Substitutions in a minibinder against elongation factor Ts

The target is elongation factor Ts, with this sequence: MANYTAADVKRLRELTGAGMMACKKALEESGGDFDKAIEALRIKGAKDVGKRAERTAANGLIALAQDGDTSAVLLELNCETDFVAKNDKFQELAAELAGFVARTSPSDVPSLLSADYADGKTVSQVIEELSAVIGEKIELRRFAKVEGAYVASYMHKSDPDLPPTLGVLVELDKPNAEVAKDLAQQIAALAPKYISRDDVPADVVENERRIAKATAREEGKPEQALPKIVEGRLNGFFKDATLLGQPFVKDNKKTIQQVVDEAGVTVRRFVRFKVGQA

The starting binder has this sequence: PSREELRRELEEIRREFEELFDEVRNMGDGPEAYDVLFYIFQELAWLKEIREGGLSARELAGFAAEEEGALREARRRAREARARIRRKRAQ

Here is the predicted structure of the unmutated complex.
Amino acid sequence: MANYTAADVKRLRELTGAGMMACKKALEESGGDFDKAIEALRIKGAKDVGKRAERTAANGLIALAQDGDTSAVLLELNCETDFVAKNDKFQELAAELAGFVARTSPSDVPSLLSADYADGKTVSQVIEELSAVIGEKIELRRFAKVEGAYVASYMHKSDPDLPPTLGVLVELDKPNAEVAKDLAQQIAALAPKYISRDDVPADVVENERRIAKATAREEGKPEQALPKIVEGRLNGFFKDATLLGQPFVKDNKKTIQQVVDEAGVTVRRFVRFKVGQA
Amino acid sequence: PSREELRRELEEIRREFEELFDEVRNMGDGPEAYDVLFYIFQELAWLKEIREGGLSARELAGFAAEEEGALREARRRAREARARIRRKRAQ
């Protein structure tokens, strides 16, 4: 019998970021050996690195620039250590760059980096100068600007001594501060990738169908039962991957779809940046 | 206890987290309250994984005990956040 506890599974999730079932499987396969389970999960994550995974411990912050309730910017500035993330000049630069993005609406990171920023220096040059003073690599990884009828933000600090490492923007079709805050917190915590089922690309759905079918066969399910099992697993995928399909964490008897319907609002878009994640 | 009894216990814990969430929201807007709200959101997400995980009664009992402890910790954090907010208002 496996020699691990519920606390072990939860701790393993906290350390690795893997889902509960993956953590449980790793502990079962490792005979309850916690260090072996960590290693197994890291090896699995490393196999994904060459495609799109970001596993290296990146540091930095998410900066916010907000203009009333109709426009906001998130910007991720990376560094090598927490010491630099705590540095006042690093945080000030990130805030200033977010403001610059808000004012100038650059099209992409290369355009932003080459833009004239201050005193005849480009954004890239200002970053390089701070990097030289601090002695660490500093990278402007990404930004997003959201404009619309109503734009709300939520910034999360997991460490009170560090700047926020997770930020969310939500655009609604009309003002509703309470619902927008609830939605931003939902997105921060449950990390949906899409707004609705209709927003999920067909190739993503077909890939999930293929995986669900293969998994059911690996579990020994009879071929006759596969269509129903696959449909059920696809519905589970949609409930997790779409904001509107998720159960509202505040009241699990409602979906987010019901929350927005009752409030009479439409979610137009959202952005979620977390330092070190895709 | 049966799986059904343990599922009811876990649902009661979820409701208590939701009640605590509402209490913390009413403390005011600021980093002290939002840190606790985010902790509670993470526990609610974890409870969802537990419910959907197809777990045995033995496994559910272990997770239920762990989540009882997590609820006590969330309440402790909420009390600390309230104290910090009150100190800031008194200054």
């Amino acid at each position: 019998m496996a020699n691990y506890t519920a606390a072990d599974v939860k701790r393993l999730r906290e350390l690795t970021g893997a889902g509960m079932m993956a953590c449980k499987k790793a502990l079962e396969e490792s005979g309850g050996d916690f260090d072996k389970a960590i290693e197994a999960l890291r090896i699995k994550g490393a196999k994904d690195v060459g495609k799109r995974a970001e596993r290296t411990a990146a540091n930095g912050l998410i900066a916010l620039a907000q203009d009333g309730d109709t426009s906001a910017v998130l910007l991720e500035l990376n560094c090598e250590t927490d010491f630099v993330a705590k540095n006042d000049k690093f945080q000030e630069l990130a805030a200033e760059l977010a403001g610059f993005v808000a004012r100038t609406s650059p099209s992409d990171v290369p355009s932003l980096l080459s833009a004239d920023y201050a005193d005849g220096k480009t954004v890239s040059q200002v970053i390089e100068e701070l990097s030289a003073v601090i002695g660490e690599k500093i990278e402007l990884r990404r930004f997003a600007k959201v404009e619309g009828a109503y734009v709300a933000s939520y910034m999360h600090k997991s460490d009170p001594d560090l700047p926020p490492t997770l930020g969310v923007l939500v655009e609604l079709d009309k003002p509703n501060a309470e619902v927008a805050k609830d939605l931003a917190q939902q997105i921060a915590a449950l990390a949906p990738k899409y707004i609705s089922r209709d927003d999920v690309p067909a190739d993503v759905v077909e890939n999930e169908r293929r995986i669900a079918k293969a998994t059911a066969r690996e579990e020994g399910k009879p071929e006759q039962a596969l269509p129903k099992i696959v449909e059920g697993r696809l519905n589970g995928f949609f409930k997790d991957a779409t904001l509107l399909g998720q159960p509202f964490v505040k009241d699990n008897k409602k979906t987010i779809q019901q929350v927005v319907d009752e409030a009479g609002v439409t979610v137009r878009r959202f952005v979620r940046f977390k330092v070190g994640q895709a | 206890p049966s799986r059904e009894e343990l599922r009811r216990e876990l649902e009661e814990i979820r409701r208590e987290f939701e009640e605590l969430f509402d209490e913390v929201r009413n403390m005011g807007d600021g980093p002290e309250a939002y840190d606790v709200l985010f902790y509670i959101f993470q526990e609610l997400a974890w409870l969802k994984e537990i419910r959907e995980g197809g777990l045995s009664a033995r496994e559910l009992a272990g997770f239920a005990a762990e989540e009882e402890g997590a609820l006590r910790e969330a309440r402790r954090r909420a009390r600390e956040a309230r104290a910090r907010i009150r100190r800031k208002r008194a200054q």

Every structure and binding outcome here is computed rather than measured.

Does the E68R candidate gain or lose predicted affinity against the reference, our best design so far and for now the starting one? It does neither. Neither glutamate nor arginine at this spot on the binder's third helix keeps contact with the target, which probably explains why reversing the charge matters so little. The reference stays.

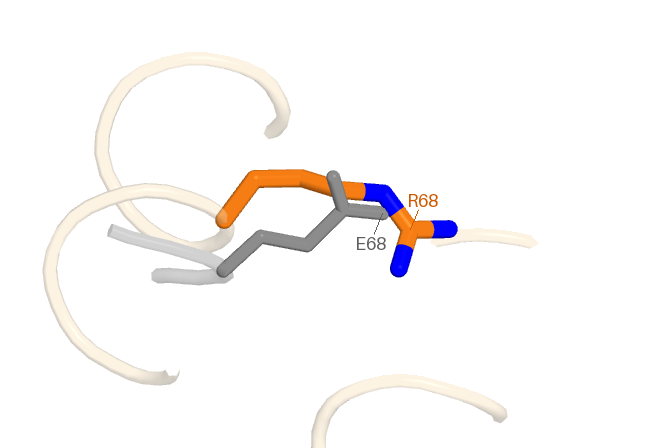
E68R is shown with the old side chain gray and the new one orange; target residues, blue in close-ups, are too distant to appear. Each close-up shows one of several predicted models, with close polar atoms joined by dashes; the discussion ignores those that don't recur across predictions.

How would you classify the predicted effect of R14K, R25F and W46Y together: enhancing, neutral or detrimental? Detrimental. In the reference, Trp46 on the second helix lies against the target's Val9, Lys10, Arg13 and Met20. On the first helix, Arg25 only grazes target Lys250, and Arg14 has no lasting partner. Position 46 is the natural suspect, but the candidate cannot be placed reliably on the target and no substitution is tested alone. All three are dropped.

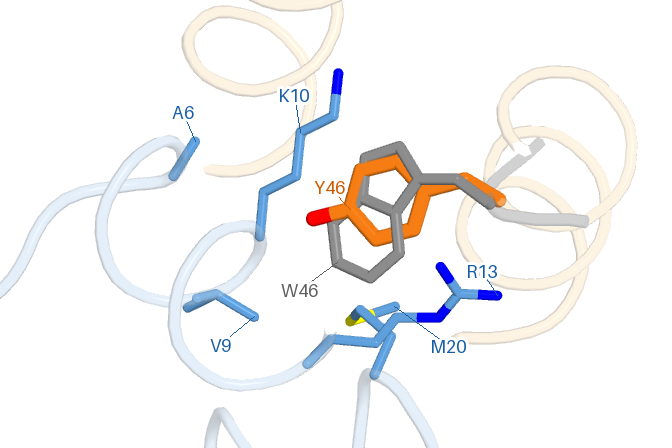
W46Y is shown with target Ala6, Val9, Lys10, Arg13 and Met20.

Does modelled binding rise after E18N, E43D and E59K? No, it falls. The binder's Glu43 and Glu59 form salt bridges with target Lys10 and Lys24 respectively, while its Glu18 makes no regular contact. The shorter aspartate may not reach its partner, and lysine at 59 would face another positive charge, despite having target Glu28 nearby. Without a trustworthy pose, these remain inferences. We keep the reference.

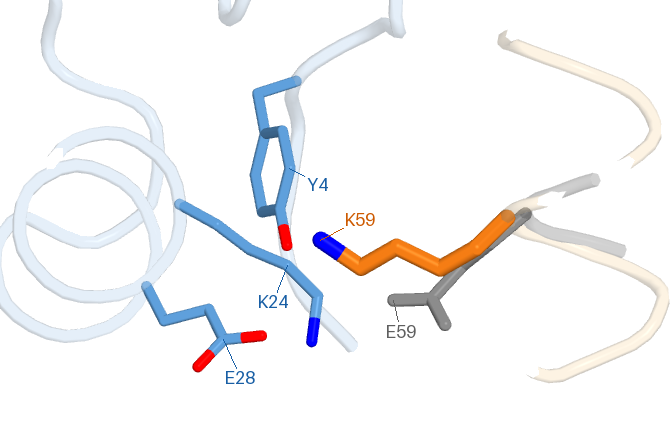
E59K is laid onto the reference pose beside target Tyr4, Lys24 and Glu28.

Is W46F expected to increase affinity? Yes, an increase is expected. Phenylalanine gives up target Val9 but still rests against Lys10, Arg13 and Met20. Nearby, binder Glu49 now leans on target Arg13 and binder Glu66 gains a salt bridge to target Lys10, although binder Lys48 loses its bridge to target Asp240. The smaller ring may let these long basic side chains settle better against the binder. This candidate becomes the reference.

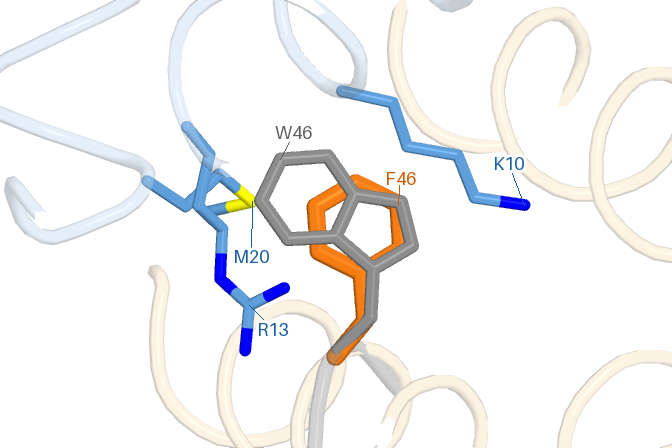
W46F is shown with target Lys10, Arg13 and Met20, the old binder laid onto the new pose.

True or false: G54D would boost predicted affinity? False; it stays about level. Gly54 sits in a binder loop with no stable target contact, and aspartate only brushes target Met21, which offers its charge no partner. Glycine stays.

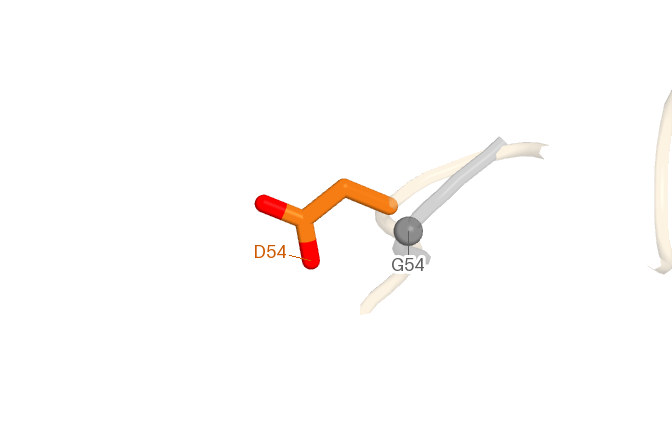
G54D is shown with the old binder laid onto the new pose and no target residue near enough to draw.

Does F41Y improve computed binding? No, it is roughly neutral. Phe41, on the second helix, has no persistent contact in the reference, whereas tyrosine meets target Leu190 and Val249. Binder Phe21 also reaches that valine, and binder Lys48 regains its bridge to target Asp240. The added contacts do not explain the flat result, and the reference is unchanged.

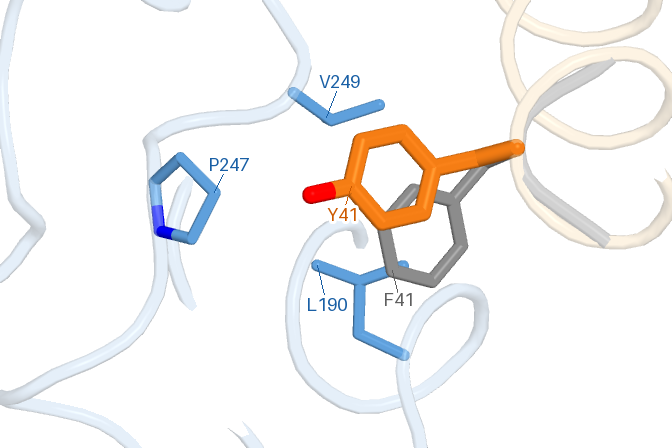
F41Y is shown with target Leu190, Pro247 and Val249, the old binder laid onto the new pose.

Can you tell me whether the Y34F candidate loses or gains predicted affinity? It gains. Tyr34 on the second helix rests on target Gln185, while phenylalanine also engages target Tyr154 and Lys250. The binder's Phe21, Arg25 and Phe41 pick up contacts with target Val249, Lys250 and Leu190 respectively. Burying a hydroxyl without a partner is costly, so removing it may let the ring sit more snugly. Y34F is carried forward.

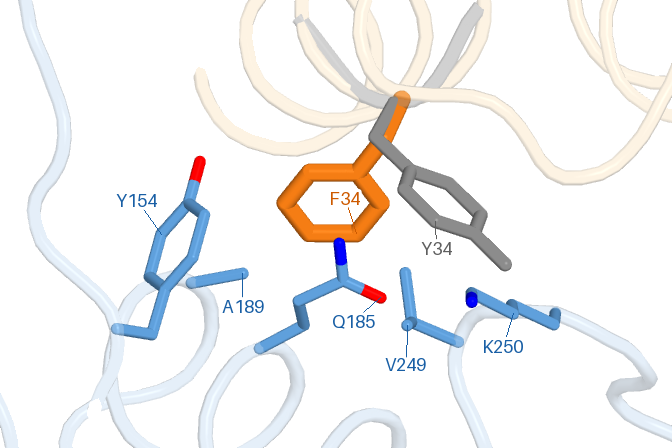
Y34F is shown with target Tyr154, Gln185, Ala189, Val249 and Lys250, the old binder laid onto the new pose.

Is the modelled effect of F38L enhancing, neutral or detrimental? Neutral. Phe38 on the second helix covers target His156, Leu166, Ala188 and Ala189, while the smaller leucine meets only Ala189 and Val249. Neighbouring contacts shift: binder Phe34 loses target Tyr154, but binder Arg25 forms a salt bridge with target Asp251. Gains may offset losses, and the reference keeps Phe38.

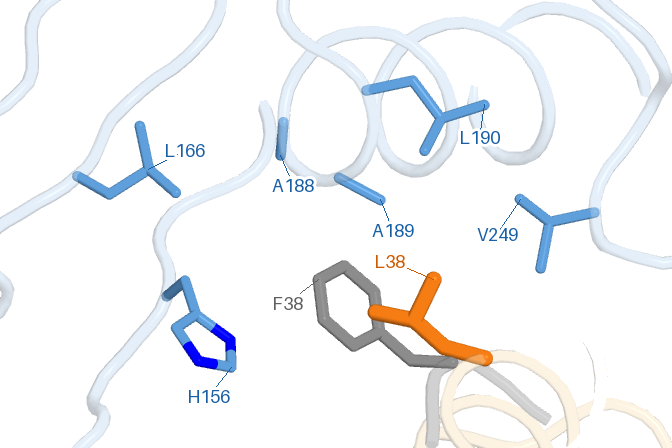
F38L is shown with target His156, Leu166, Ala188, Ala189, Leu190 and Val249.

Can you determine whether predicted binding rises after R25Y, F34Q and F46W? It falls, and steeply. The candidate replaces the arginine lying against target Lys250, swaps the ring beside target Tyr154 and Gln185 for a polar amide, and restores the tryptophan that fared worse earlier. Poorer packing at both ends of the interface is plausible, but no dependable pose emerges and we cannot divide the blame. None is kept.

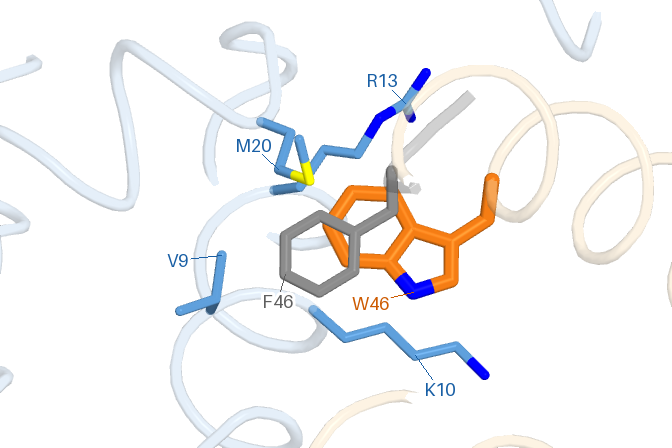
F46W is shown with target Val9, Lys10, Arg13 and Met20.

Should we expect A45Q to increase affinity? No; essentially no change is expected. Ala45 on the second helix just skims target Arg13, and glutamine does no more despite its length and capacity for hydrogen bonds. Alanine remains.

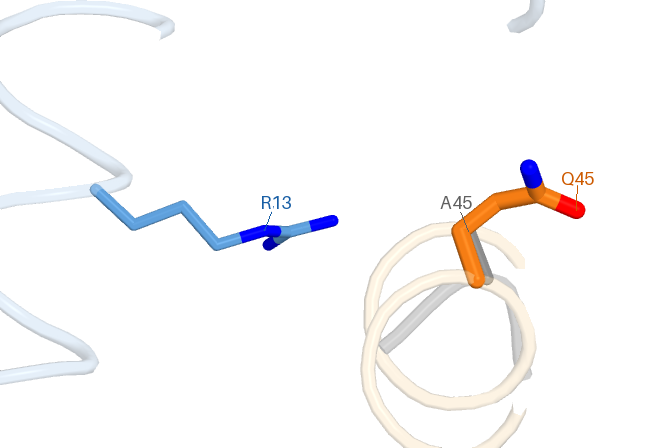
A45Q is shown beside target Arg13.

Is it true or false that E49R, G62R and E67D would boost computed affinity? False; it drops sharply. Glu49 on the second helix forms a salt bridge with target Arg13 and a hydrogen bond to the backbone of target Met20. On the third helix, Glu67 pairs with target Lys10, and Gly62 lies at the edge of contact with target Ala6. Arginine could bring repulsion at 49 and crowding at 62, while aspartate could fall short at 67. The candidate's placement is too uncertain to tell which matters, and the reference stands.

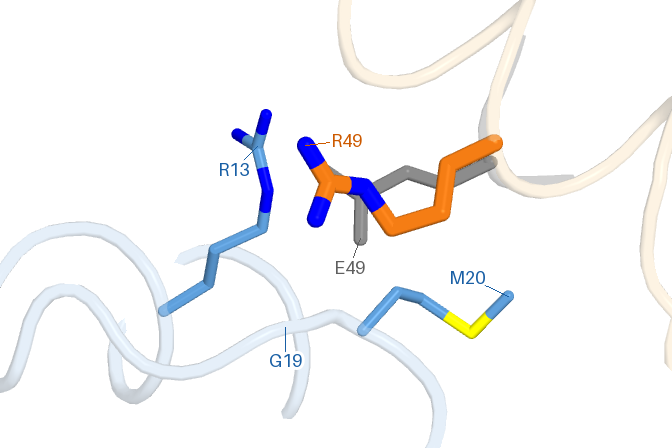
E49R is laid onto the reference pose beside target Arg13, Gly19 and Met20.

Do R25Q, P31N and F41Y improve predicted binding? Yes, greatly. Binder Gln25 keeps the arginine's contact with target Lys250, adds Asn252 and hydrogen-bonds to the backbone of Val249 in the same target loop. On the second helix, Asn31 hydrogen-bonds to target Lys250, where proline had no steady partner. Binder Tyr41 meets target Ala189 and Leu190, just as phenylalanine does in the reference. The binder's Phe34 and Leu37 gain packing, though its Gln42 loses a hydrogen bond to the backbone of target Ala189.

Amides suit a loop that offers hydrogen-bonding partners, and F41Y alone was neutral earlier. That was in a different background, however, so the credit goes to the set. All three enter the reference.

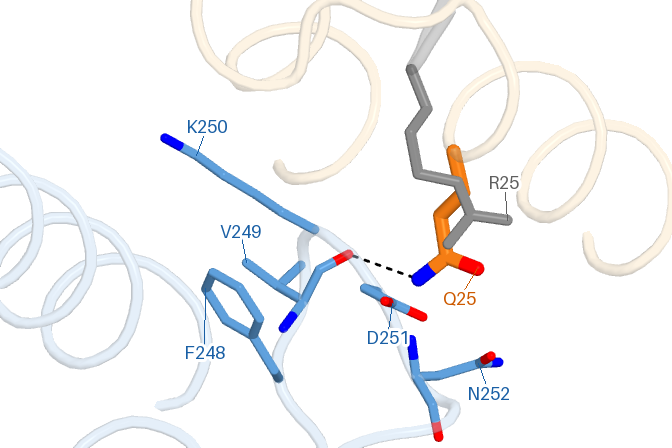
R25Q is shown with target Phe248, Val249, Lys250, Asp251 and Asn252.

Would you say the E66V candidate loses or gains modelled affinity? Neither. Glu66 on the third helix touches target Ala7 and forms a salt bridge with target Lys10. Valine gives up the bridge and sits against target Ala6 and Ala7, while binder Glu43 ends up near the like-charged target Glu14. Nonpolar packing may make up the difference. We retain glutamate.

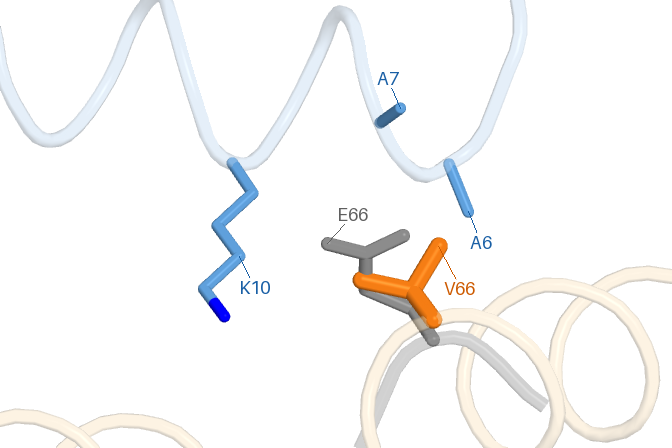
E66V is shown with target Ala6, Ala7 and Lys10.

Where would you place the predicted effect of F21L: enhancing, neutral or detrimental? Enhancing. Phe21 on the first helix presses against target Val249, whereas leucine only grazes target Asn252. Binder Tyr41 shifts from target Ala189 to Val249, and binder Gln42 recovers its hydrogen bond to that alanine's backbone, although the binder's Phe34 and Leu37 lose some packing. The smaller side chain may make room for its neighbours, but the contacts do not fully explain the gain. F21L is kept.

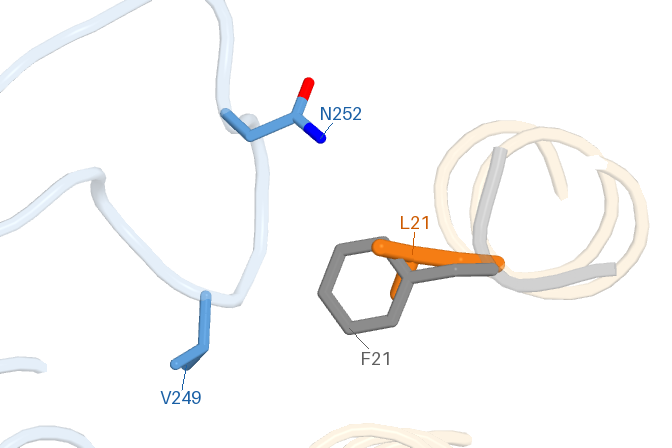
F21L is shown with target Val249 and Asn252.

The best design overall carries F21L, R25Q, P31N, Y34F, F41Y and W46F. Its interface is confidently modelled, and it is predicted to bind far better than the start.

Its sequence is: PSREELRRELEEIRREFEELLDEVQNMGDGNEAFDVLFYIYQELAFLKEIREGGLSARELAGFAAEEEGALREARRRAREARARIRRKRAQ

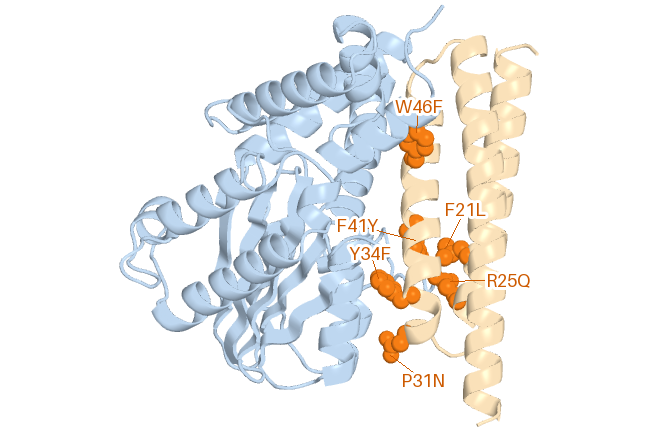
The final complex shows the target in pale blue and the binder in pale orange, with side chains that differ from the start as orange spheres.

What, then, does this target want? Around the target's Lys10, Arg13 and Met20, the predictions favor phenylalanine over tryptophan at binder position 46, with acidic neighbours. Glutamates at 43, 66 and 67 pair with target Lys10, the one at 49 with Arg13, and the one at 59 with Lys24. The binder's Leu55 and Phe63 add nonpolar contact, though neither is varied here.

On the target surface around Tyr154, Ala189 and Val249, the predictions favor phenylalanine over tyrosine at binder position 34 and leucine over phenylalanine at 21, along with glutamine at 25, asparagine at 31 and tyrosine at 41 as a group. Position 38 accepts phenylalanine or leucine, 66 tolerates valine, and the substitutions at 45, 54 and 68 make little difference. The predictions disfavor combinations that shorten or reverse the charge of the glutamates at 43, 49, 59 and 67, or that put more polar side chains at 34 or 46.